Designing a minibinder for the putative N-acetyltransferase YafP from Planctomycetales

Target sequence (possibly one domain of the protein): MPDVVPHIRRAQPQECTTISALGIRSKSHWNYSSQMMATFRSELTLLAEDIQKRRVYVVTIDNTIVGYYSLREIDSKAIELEHLFVDPDYLKRGYGSQMFHHAMEVIKSKGFSRLVIQSDPNASGFYEKLGIPLVKKISSSIPGRSIPCFEKILQTD

Starting binder sequence: SEEEARIRAIEAAFAQMTPEELDRYVEEVMPGLKVSGIKNPRKRRRYVARALLAFLAQRPDRRDRQ

Predicted complex (target, then binder):
């Protein structure tokens, strides 16, 4: 048994600033230009009300938030894994995979049958390794940038 | 008002931060925002909260979430 066991729980609304900063740090790990990061910051900033409205979960080590994910309902059957970020200082420790598997359990427990993911191109390998089919690429508002879209049909009993 | 309630909620979150933590947050989220001329901590938090709502109001359609 490892000495350090991560804990995954619902985010609290007052954690929105920590969560936002973590997402921005994680995105900036890909060495995007400052101009591109300016575009990403507004989309990665969460308010307390966003935490309340969405299904947001954090992974903690000794009460320190080291990653988070969020889910956005598309309709009664389909849900998006909207964000999945690990603090760059905690990469390569399996937390991304652990959050993904936790998210799958949440999604199934709520009766959703279709998962949608719009991934950063730099993270597409993560979803490919998890066996999630790439179904299309869509245009970004940033010229020359395409967003890989993954979808998975979740089996019922 | 709804906007005033949102500003107060943001200010409350900022009040949980040290001044250094707030400055770092501003640098990470709104790096062009100048806050050094506002010495009063409550006025600084309110200024940043208003700026943050204006910043998020400019947010376009969903584009690059991950």
């Amino acid at each position: 048994m490892p000495d350090v066991v991560p804990h995954i729980r619902r985010a609290q609304p007052q954690e929105c600033t920590t969560i936002s900063a973590l997402g921005i740090r994680s995105k900036s790990h890909w060495n995007y230009s400052s101009q591109m990061m300016a575009t990403f910051r507004s989309e990665l900033t969460l308010l307390a009300e966003d935490i309340q409205k969405r299904r947001v979960y954090v992974v903690t080590i000794d009460n320190t938030i080291v990653g988070y994910y969020s889910l956005r309902e598309i309709d009664s059957k389909a849900i998006e894994l909207e964000h999945l970020f690990v603090d760059p200082d905690y990469l390569k420790r399996g937390y991304g995979s652990q959050m993904f598997h936790h998210a799958m359990e949440v999604i199934k427990s709520k009766g959703f049958s279709r998962l949608v993911i719009q991934s950063d191109p730099n993270a597409s390998g993560f979803y490919e390794k998890l066996g999630i089919p790439l179904v299309k690429k869509i245009s970004s508002s940033i010229p020359g940038r395409s967003i890989p879209c993954f979808e998975k049909i979740l089996q019922t009993d | 008002s709804e906007e005033e309630a949102r500003i107060r909620a943001i200010e409350a979150a900022f009040a949980q931060m040290t001044p250094e933590e707030l400055d770092r947050y501003v640098e990470e989220v709104m790096p062009g925002l100048k806050v050094s001329g506002i010495k009063n901590p409550r006025k600084r938090r309110r200024y940043v909260a208003r700026a943050l709502l204006a910043f998020l109001a400019q947010r376009p359609d969903r584009r690059d979430r991950q």

The starting binder lies across a mostly helical face of the target, meeting nonpolar I24 and L47, polar T17, S42 and T45, and charged R41, E43 and E49. Its three helices supply these contacts along with its loops, including a C-terminal tail that reaches toward target S140 and R145. All structures and effects here come from prediction rather than measurement, and real binding may differ.

Each mutant is compared with the reference, the best design so far. Changes always refer to binder residues.

1. Problem: What happens with L56->F + R65->I, in helix 3 and the tail? Solution: Predicted affinity decreases sharply, so the starting design remains the reference. Binder L56 rests against target S42, T45 and L47, while R65 forms a salt bridge with target E80. The mutant has no reliable pose. A bulky ring or a lost charge could be responsible, but the pair cannot be separated.

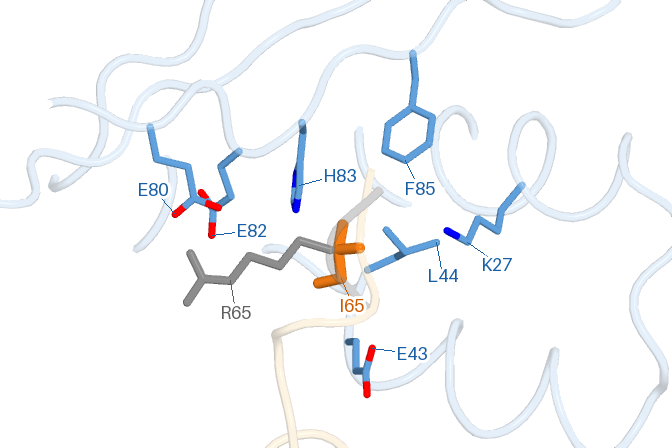
R65->I near target E80, E82 and H83, with the old side chain gray, the new one orange and target residues blue. Dashes in these pictures mark polar contacts in a single prediction; the text follows the consensus of the predictions, so the two can differ.

2. Problem: How does R65->K fare alone? Solution: It is predicted to be neutral and is not kept. Lysine trades the salt bridge with target E80 for one with E82, adds a backbone hydrogen bond to H83, and stays near the like charge of R72. Either positive side chain seems to suit this acidic patch.

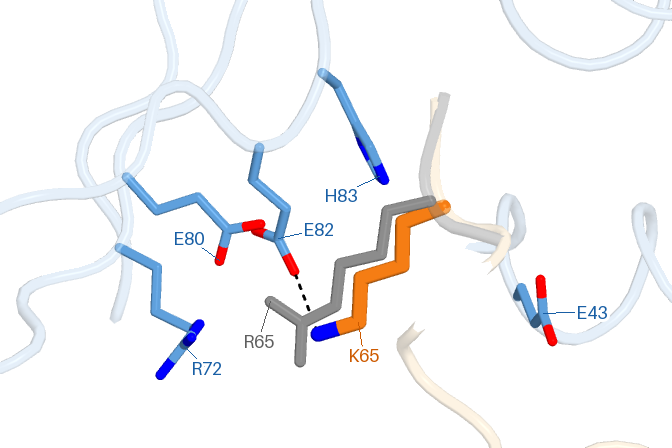
R65->K with target R72, E80, E82 and H83.

3. Problem: What does E28->I do in helix 2? Solution: It is expected to enhance affinity and becomes the reference. Glutamate offers only a backbone hydrogen bond to target R41. Isoleucine retains it and also nestles against target A21, I24 and R25. Covering this largely nonpolar surface probably explains the gain, even though binder R63 now approaches the like-charged target R54.

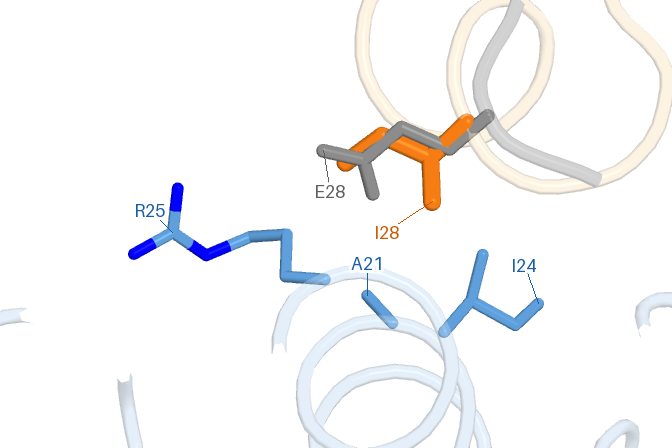
E28->I with target A21, I24 and R25.

4. Problem: What follows from R6->N + E21->Q + F55->Q, one change in each helix? Solution: The mutant is expected to be a weaker binder and is set aside. In the reference, R6 pairs with target E49, F55 lies against target R41 and S42, and E21 has no lasting contact. The model cannot place the mutant with confidence. Losing the salt bridge is a plausible cause, though this combination cannot establish it.

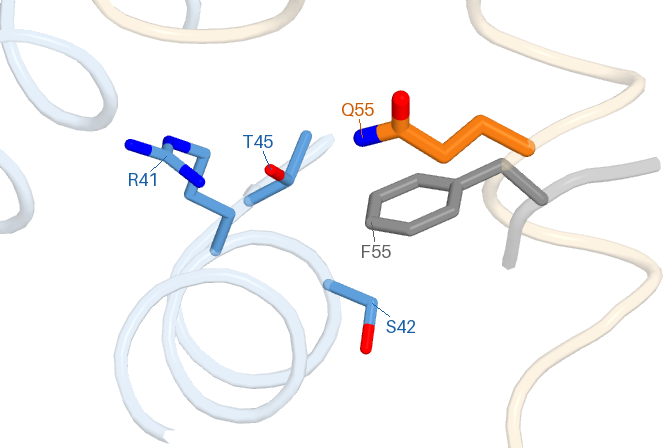
F55->Q with target R41, S42 and T45.

5. Problem: Does R63->K in the tail make a difference? Solution: Predicted affinity is essentially unchanged, and the reference stands. Arginine sits near the positive target R54, whereas lysine makes no persistent contact. Relieving that apparent repulsion seems to matter little, perhaps because the tail can move.

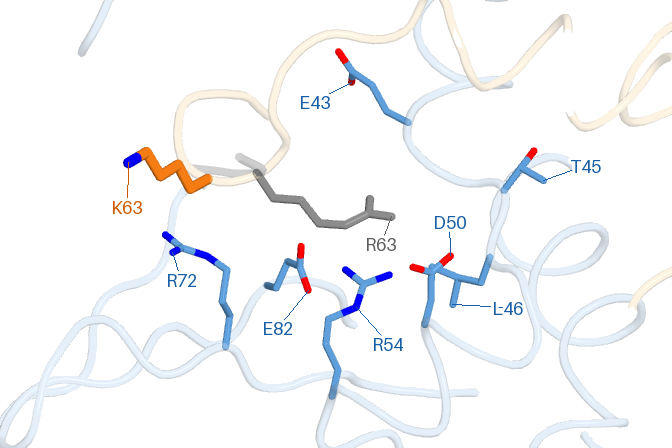
R63->K with target D50, R54 and neighbors.

6. Problem: What is the effect of R6->H + I28->T, in helices 1 and 2? Solution: The pair is predicted to be strongly deleterious and is dropped. No dependable pose emerges. Histidine is shorter than arginine and mostly uncharged, so it is a poor replacement opposite target E49. Threonine offers less nonpolar surface to target A21, I24 and R25. Either or both could account for the loss.

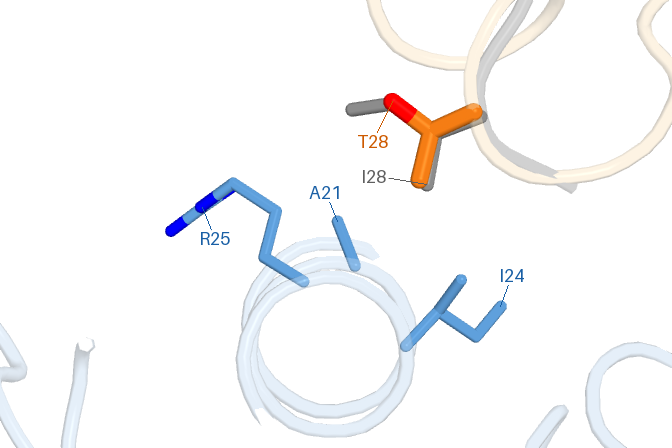
I28->T with target A21, I24 and R25.

7. Problem: How does the binder respond to F14->R in helix 1? Solution: This change is predicted to diminish binding greatly and is rejected. The phenylalanine ring leans on target T17, and with arginine the binder has no well-defined placement. A charged side chain may be ill suited to this contact, or may disturb the binder's own packing.

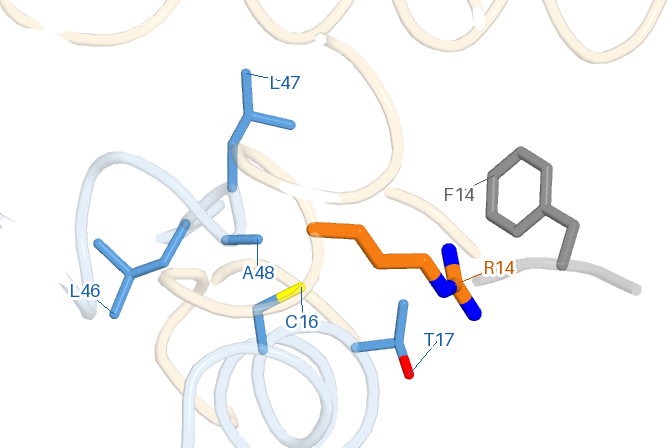
F14->R laid onto the earlier design's pose, with target C16, T17 and L47.

8. Problem: What about L53->M in helix 3? Solution: Predicted affinity decreases, so leucine stays. It only grazes target L47, and methionine keeps no stable contact at all. So small a contact hardly explains the result, though a flexible, unbranched side chain may fit less well here.

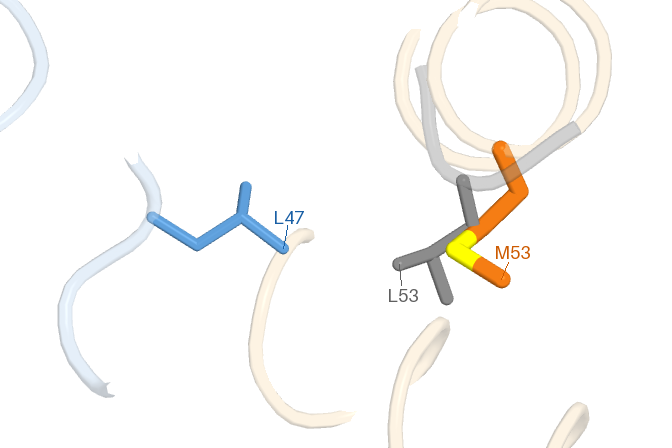
L53->M with target L47.

9. Problem: What does R6->T do by itself in helix 1? Solution: It is expected to reduce affinity and is not adopted. The salt bridge to target E49 disappears, leaving threonine just brushing target L47. Binder R63 moves away from target R54, without evident compensation. Together with mutants 4 and 6, this suggests that position 6 needs a long, positive side chain.

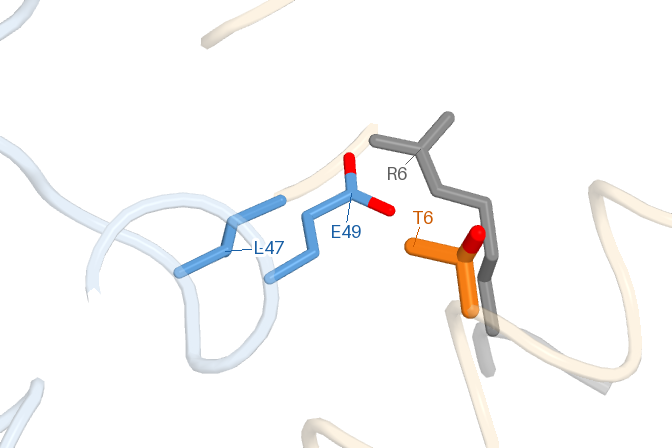
R6->T with target L47 and E49.

10. Problem: What comes of F55->Q + L56->R + D64->R, in helix 3 and the tail? Solution: The combination is predicted to boost binding and becomes the reference. Q55 keeps the ring's contacts with target R41 and S42, adding a backbone hydrogen bond to S42 and a hydrogen bond to T45. R56 gives up S42 but still lies along target T45 and L47, and forms a salt bridge with D50. D64 has no steady partner by this stage, and R64 only skims target S141. The pose shifts: binder Y25 and V29 reach target A21 and L52 reaches T45, while M17 loosens from T17 and R59 loses its hydrogen bond to S42. Better polar pairing is a likely benefit, but no single change can take the credit.

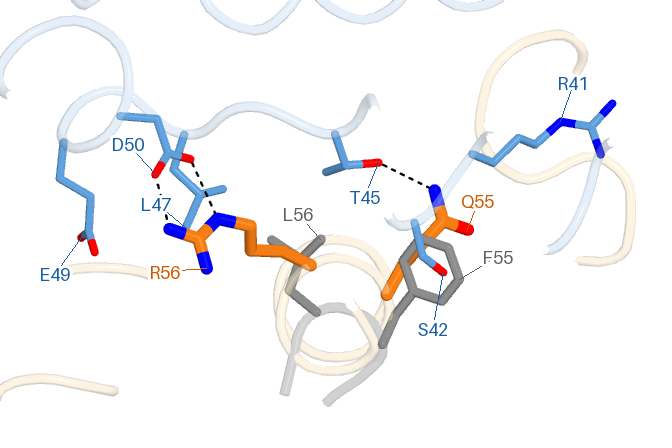
L56->R + F55->Q with target R41, S42, T45, L47 and D50.

11. Problem: Where does R59->N + Q66->N, both beyond helix 3, lead? Solution: Little change in affinity is expected, and neither is kept. N59 gives up the salt bridge to target D50, the contact with E43 and the proximity to R54, but makes a backbone hydrogen bond to S42. N66 retains contacts with target F40 and R145 and adds T39, along with hydrogen bonds to E43 and S141. Gains and losses may cancel.

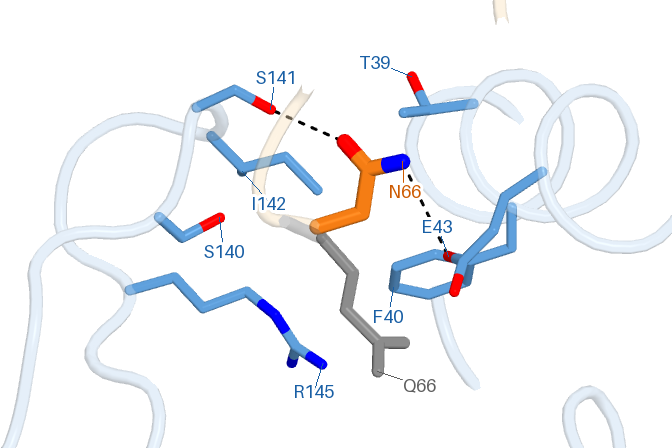
Q66->N with target T39, F40, E43, S141 and R145.

12. Problem: How do the loop changes P31->Y + R62->Y turn out? Solution: The mutant is expected to be a much weaker binder and is discarded. P31 sits against target R41, while R62 pairs with target E82 and lies near R54 and R72. With the tyrosines, the pose becomes uncertain. Proline may hold its loop in shape, and the arginine's charge may help, but their roles are not separated.

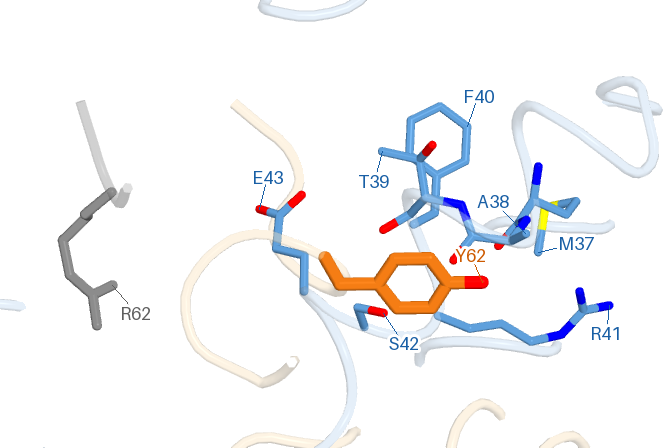
R62->Y laid onto the earlier design's pose, with target T39, F40, R41, S42 and E43.

13. Problem: What happens with L53->I in helix 3? Solution: Predicted affinity increases, making this the reference. Where leucine scarcely meets target L47, isoleucine packs against it. Binder Y25 also gains a hydrogen bond to the backbone of target T17, while contacts from I10 to L47, I28 to A21 and Q55 to S42 fade. Given the methionine result, shape seems to matter here more than hydrophobicity alone.

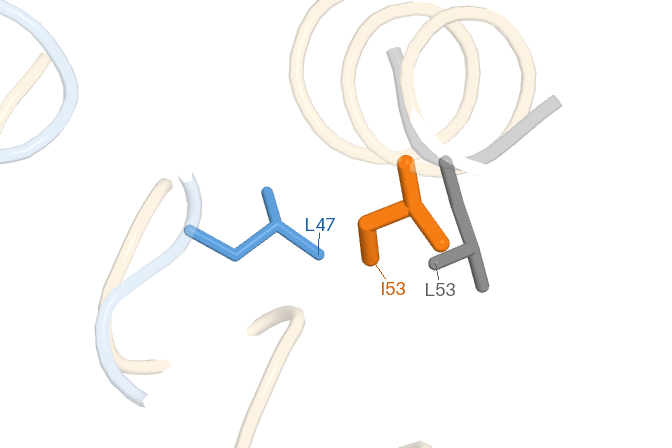
L53->I with target L47.

14. Problem: Does E2->L, at the start of helix 1, matter? Solution: It is predicted to be neutral, and glutamate stays. Neither residue holds a contact with the target, so the added nonpolar surface presumably has nothing to cover.

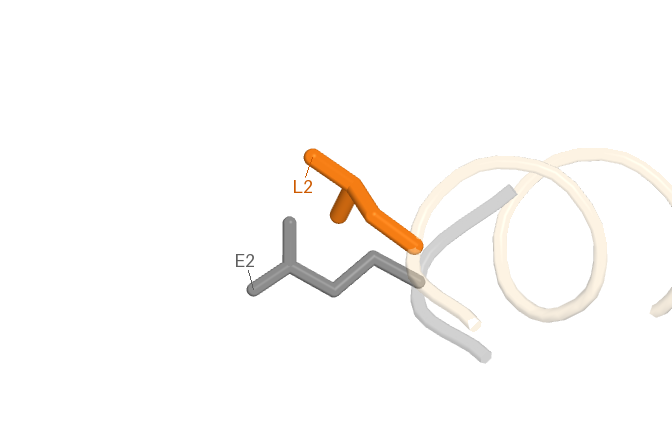
E2->L, with no target residue close enough to be drawn.

15. Problem: What is the result of Y25->F in helix 2? Solution: The mutant is expected to bind about as well as the reference, which is retained. Removing the hydroxyl removes the hydrogen bond to the target T17 backbone, but the ring still covers T17 and A21. Binder L52 gains contact with target L47, and Q55 engages R41 and S42 more closely. The hydroxyl appears dispensable.

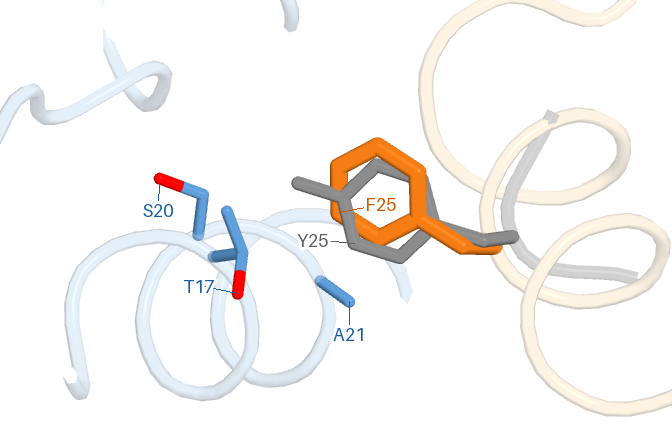
Y25->F with target T17, S20 and A21.

16. Problem: How does F14->L + R24->Q, in helices 1 and 2, compare? Solution: Predicted affinity falls steeply, and both changes are left behind. Leucine hardly reaches target T17, where phenylalanine packs. Q24 removes a like charge near target R25 but finds no partner. Binder Y25 loses its T17 hydrogen bond and its A21 contact, and I28 trades R25 for A21, while I10 and M17 gain contacts. As in mutant 7, losing the ring may be costly, although R24->Q could contribute.

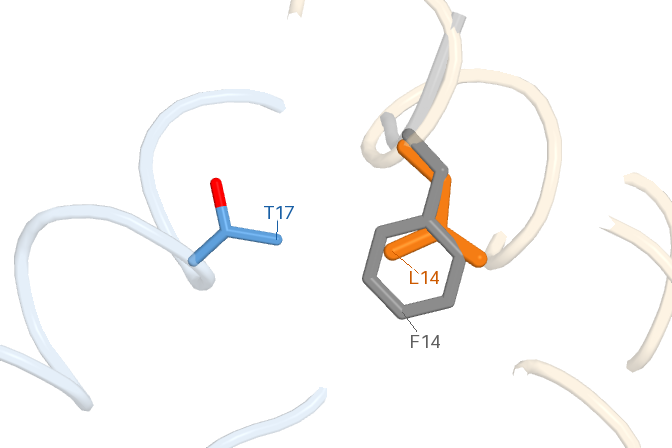
F14->L with target T17, the old binder laid onto the new pose.

17. Problem: What does A13->I + Y25->F do in helices 1 and 2? Solution: The pair is predicted to be beneficial and becomes the reference. Alanine only just reaches target Q14 and T17, whereas isoleucine packs against both. F25 again covers T17 and A21 without the hydrogen bond. Binder I28 regains target A21, and L52 takes over from I53 at L47. Since Y25->F alone is predicted to be neutral, the larger side chain at 13 probably drives the gain, though it is not tested alone.

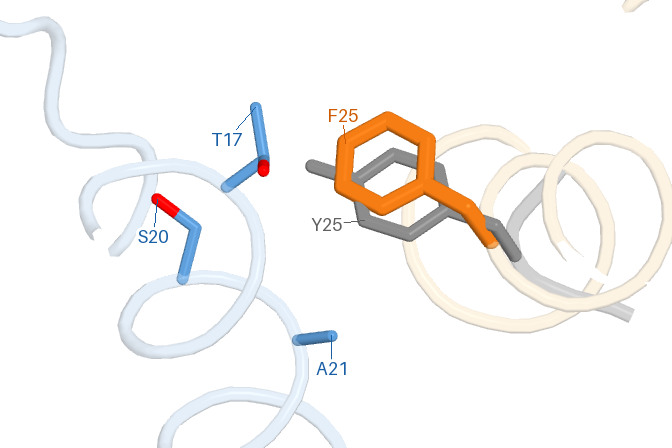
Y25->F with target T17, S20 and A21.

18. Problem: What is the outcome of I10->K in helix 1? Solution: It is expected to reduce affinity substantially and is not kept. Isoleucine makes only glancing contact with target L47. Lysine packs on L47 and forms a salt bridge with E49, while binder R59 loses its bridge to target D50. These contacts do not readily explain so large a loss. Partly burying a charge, or disrupting the binder's core, may outweigh the new pairing.

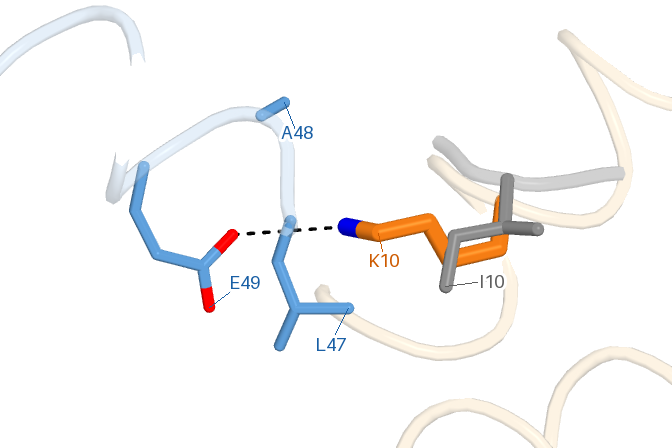
I10->K with target L47, A48 and E49.

19. Problem: What about M17->Q, in the loop after helix 1? Solution: Predicted affinity holds roughly level, and methionine remains. Both side chains touch target T17 only lightly, so polarity seems to count for little at this edge of the interface.

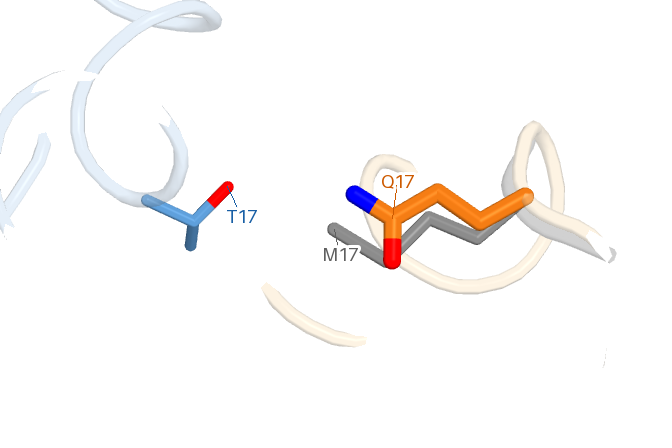
M17->Q with target T17.

The best design overall is mutant 17, which carries A13->I + Y25->F + E28->I + L53->I + F55->Q + L56->R + D64->R. It has a confidently modelled interface and is expected to be a much stronger binder than the starting design.

Final binder sequence: SEEEARIRAIEAIFAQMTPEELDRFVEIVMPGLKVSGIKNPRKRRRYVARALIAQRAQRPDRRRRQ

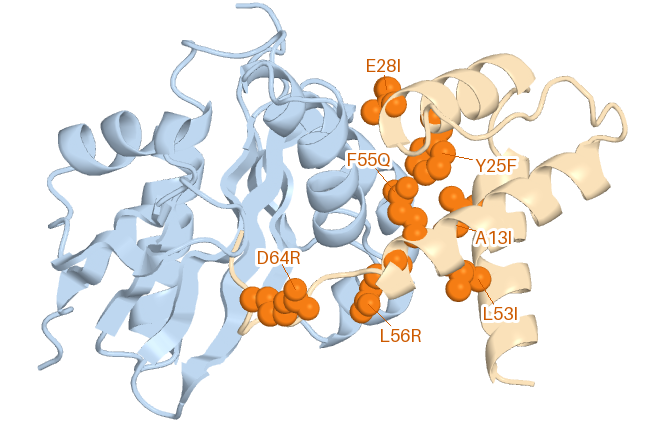
The final complex, with the target pale blue, the binder pale orange and side chains that differ from the start as orange spheres.

What does this target want from a binder? Along the target surface from Q14 to R25, the predictions favor well-fitted nonpolar side chains: isoleucine at binder position 13, an aromatic ring at 25, and isoleucine at 28, next to V29. Near target L47, they favor L52 and isoleucine at 53, although I53's direct contact does not persist in the final model.

Around target R41 to D50, the predictions favor polar and positive partners. Binder R6 pairs with E49, R56 and R59 pair with D50, and Q55 hydrogen-bonds to S42 and T45. The support for Q55 and R56 comes from a combined mutant, and R59 appears replaceable when Q66 also changes. Binder positions 2, 17, 63 and 65 tolerate the single changes tried.

The predictions argue against shortening and neutralizing R6, placing methionine at 53, or putting a positive charge at 10 or 14. They favor keeping I10 and F14 even though neither is a firm contact in the final model, and more tentatively keeping P31 and R62. An extra salt bridge alone does not ensure higher predicted affinity.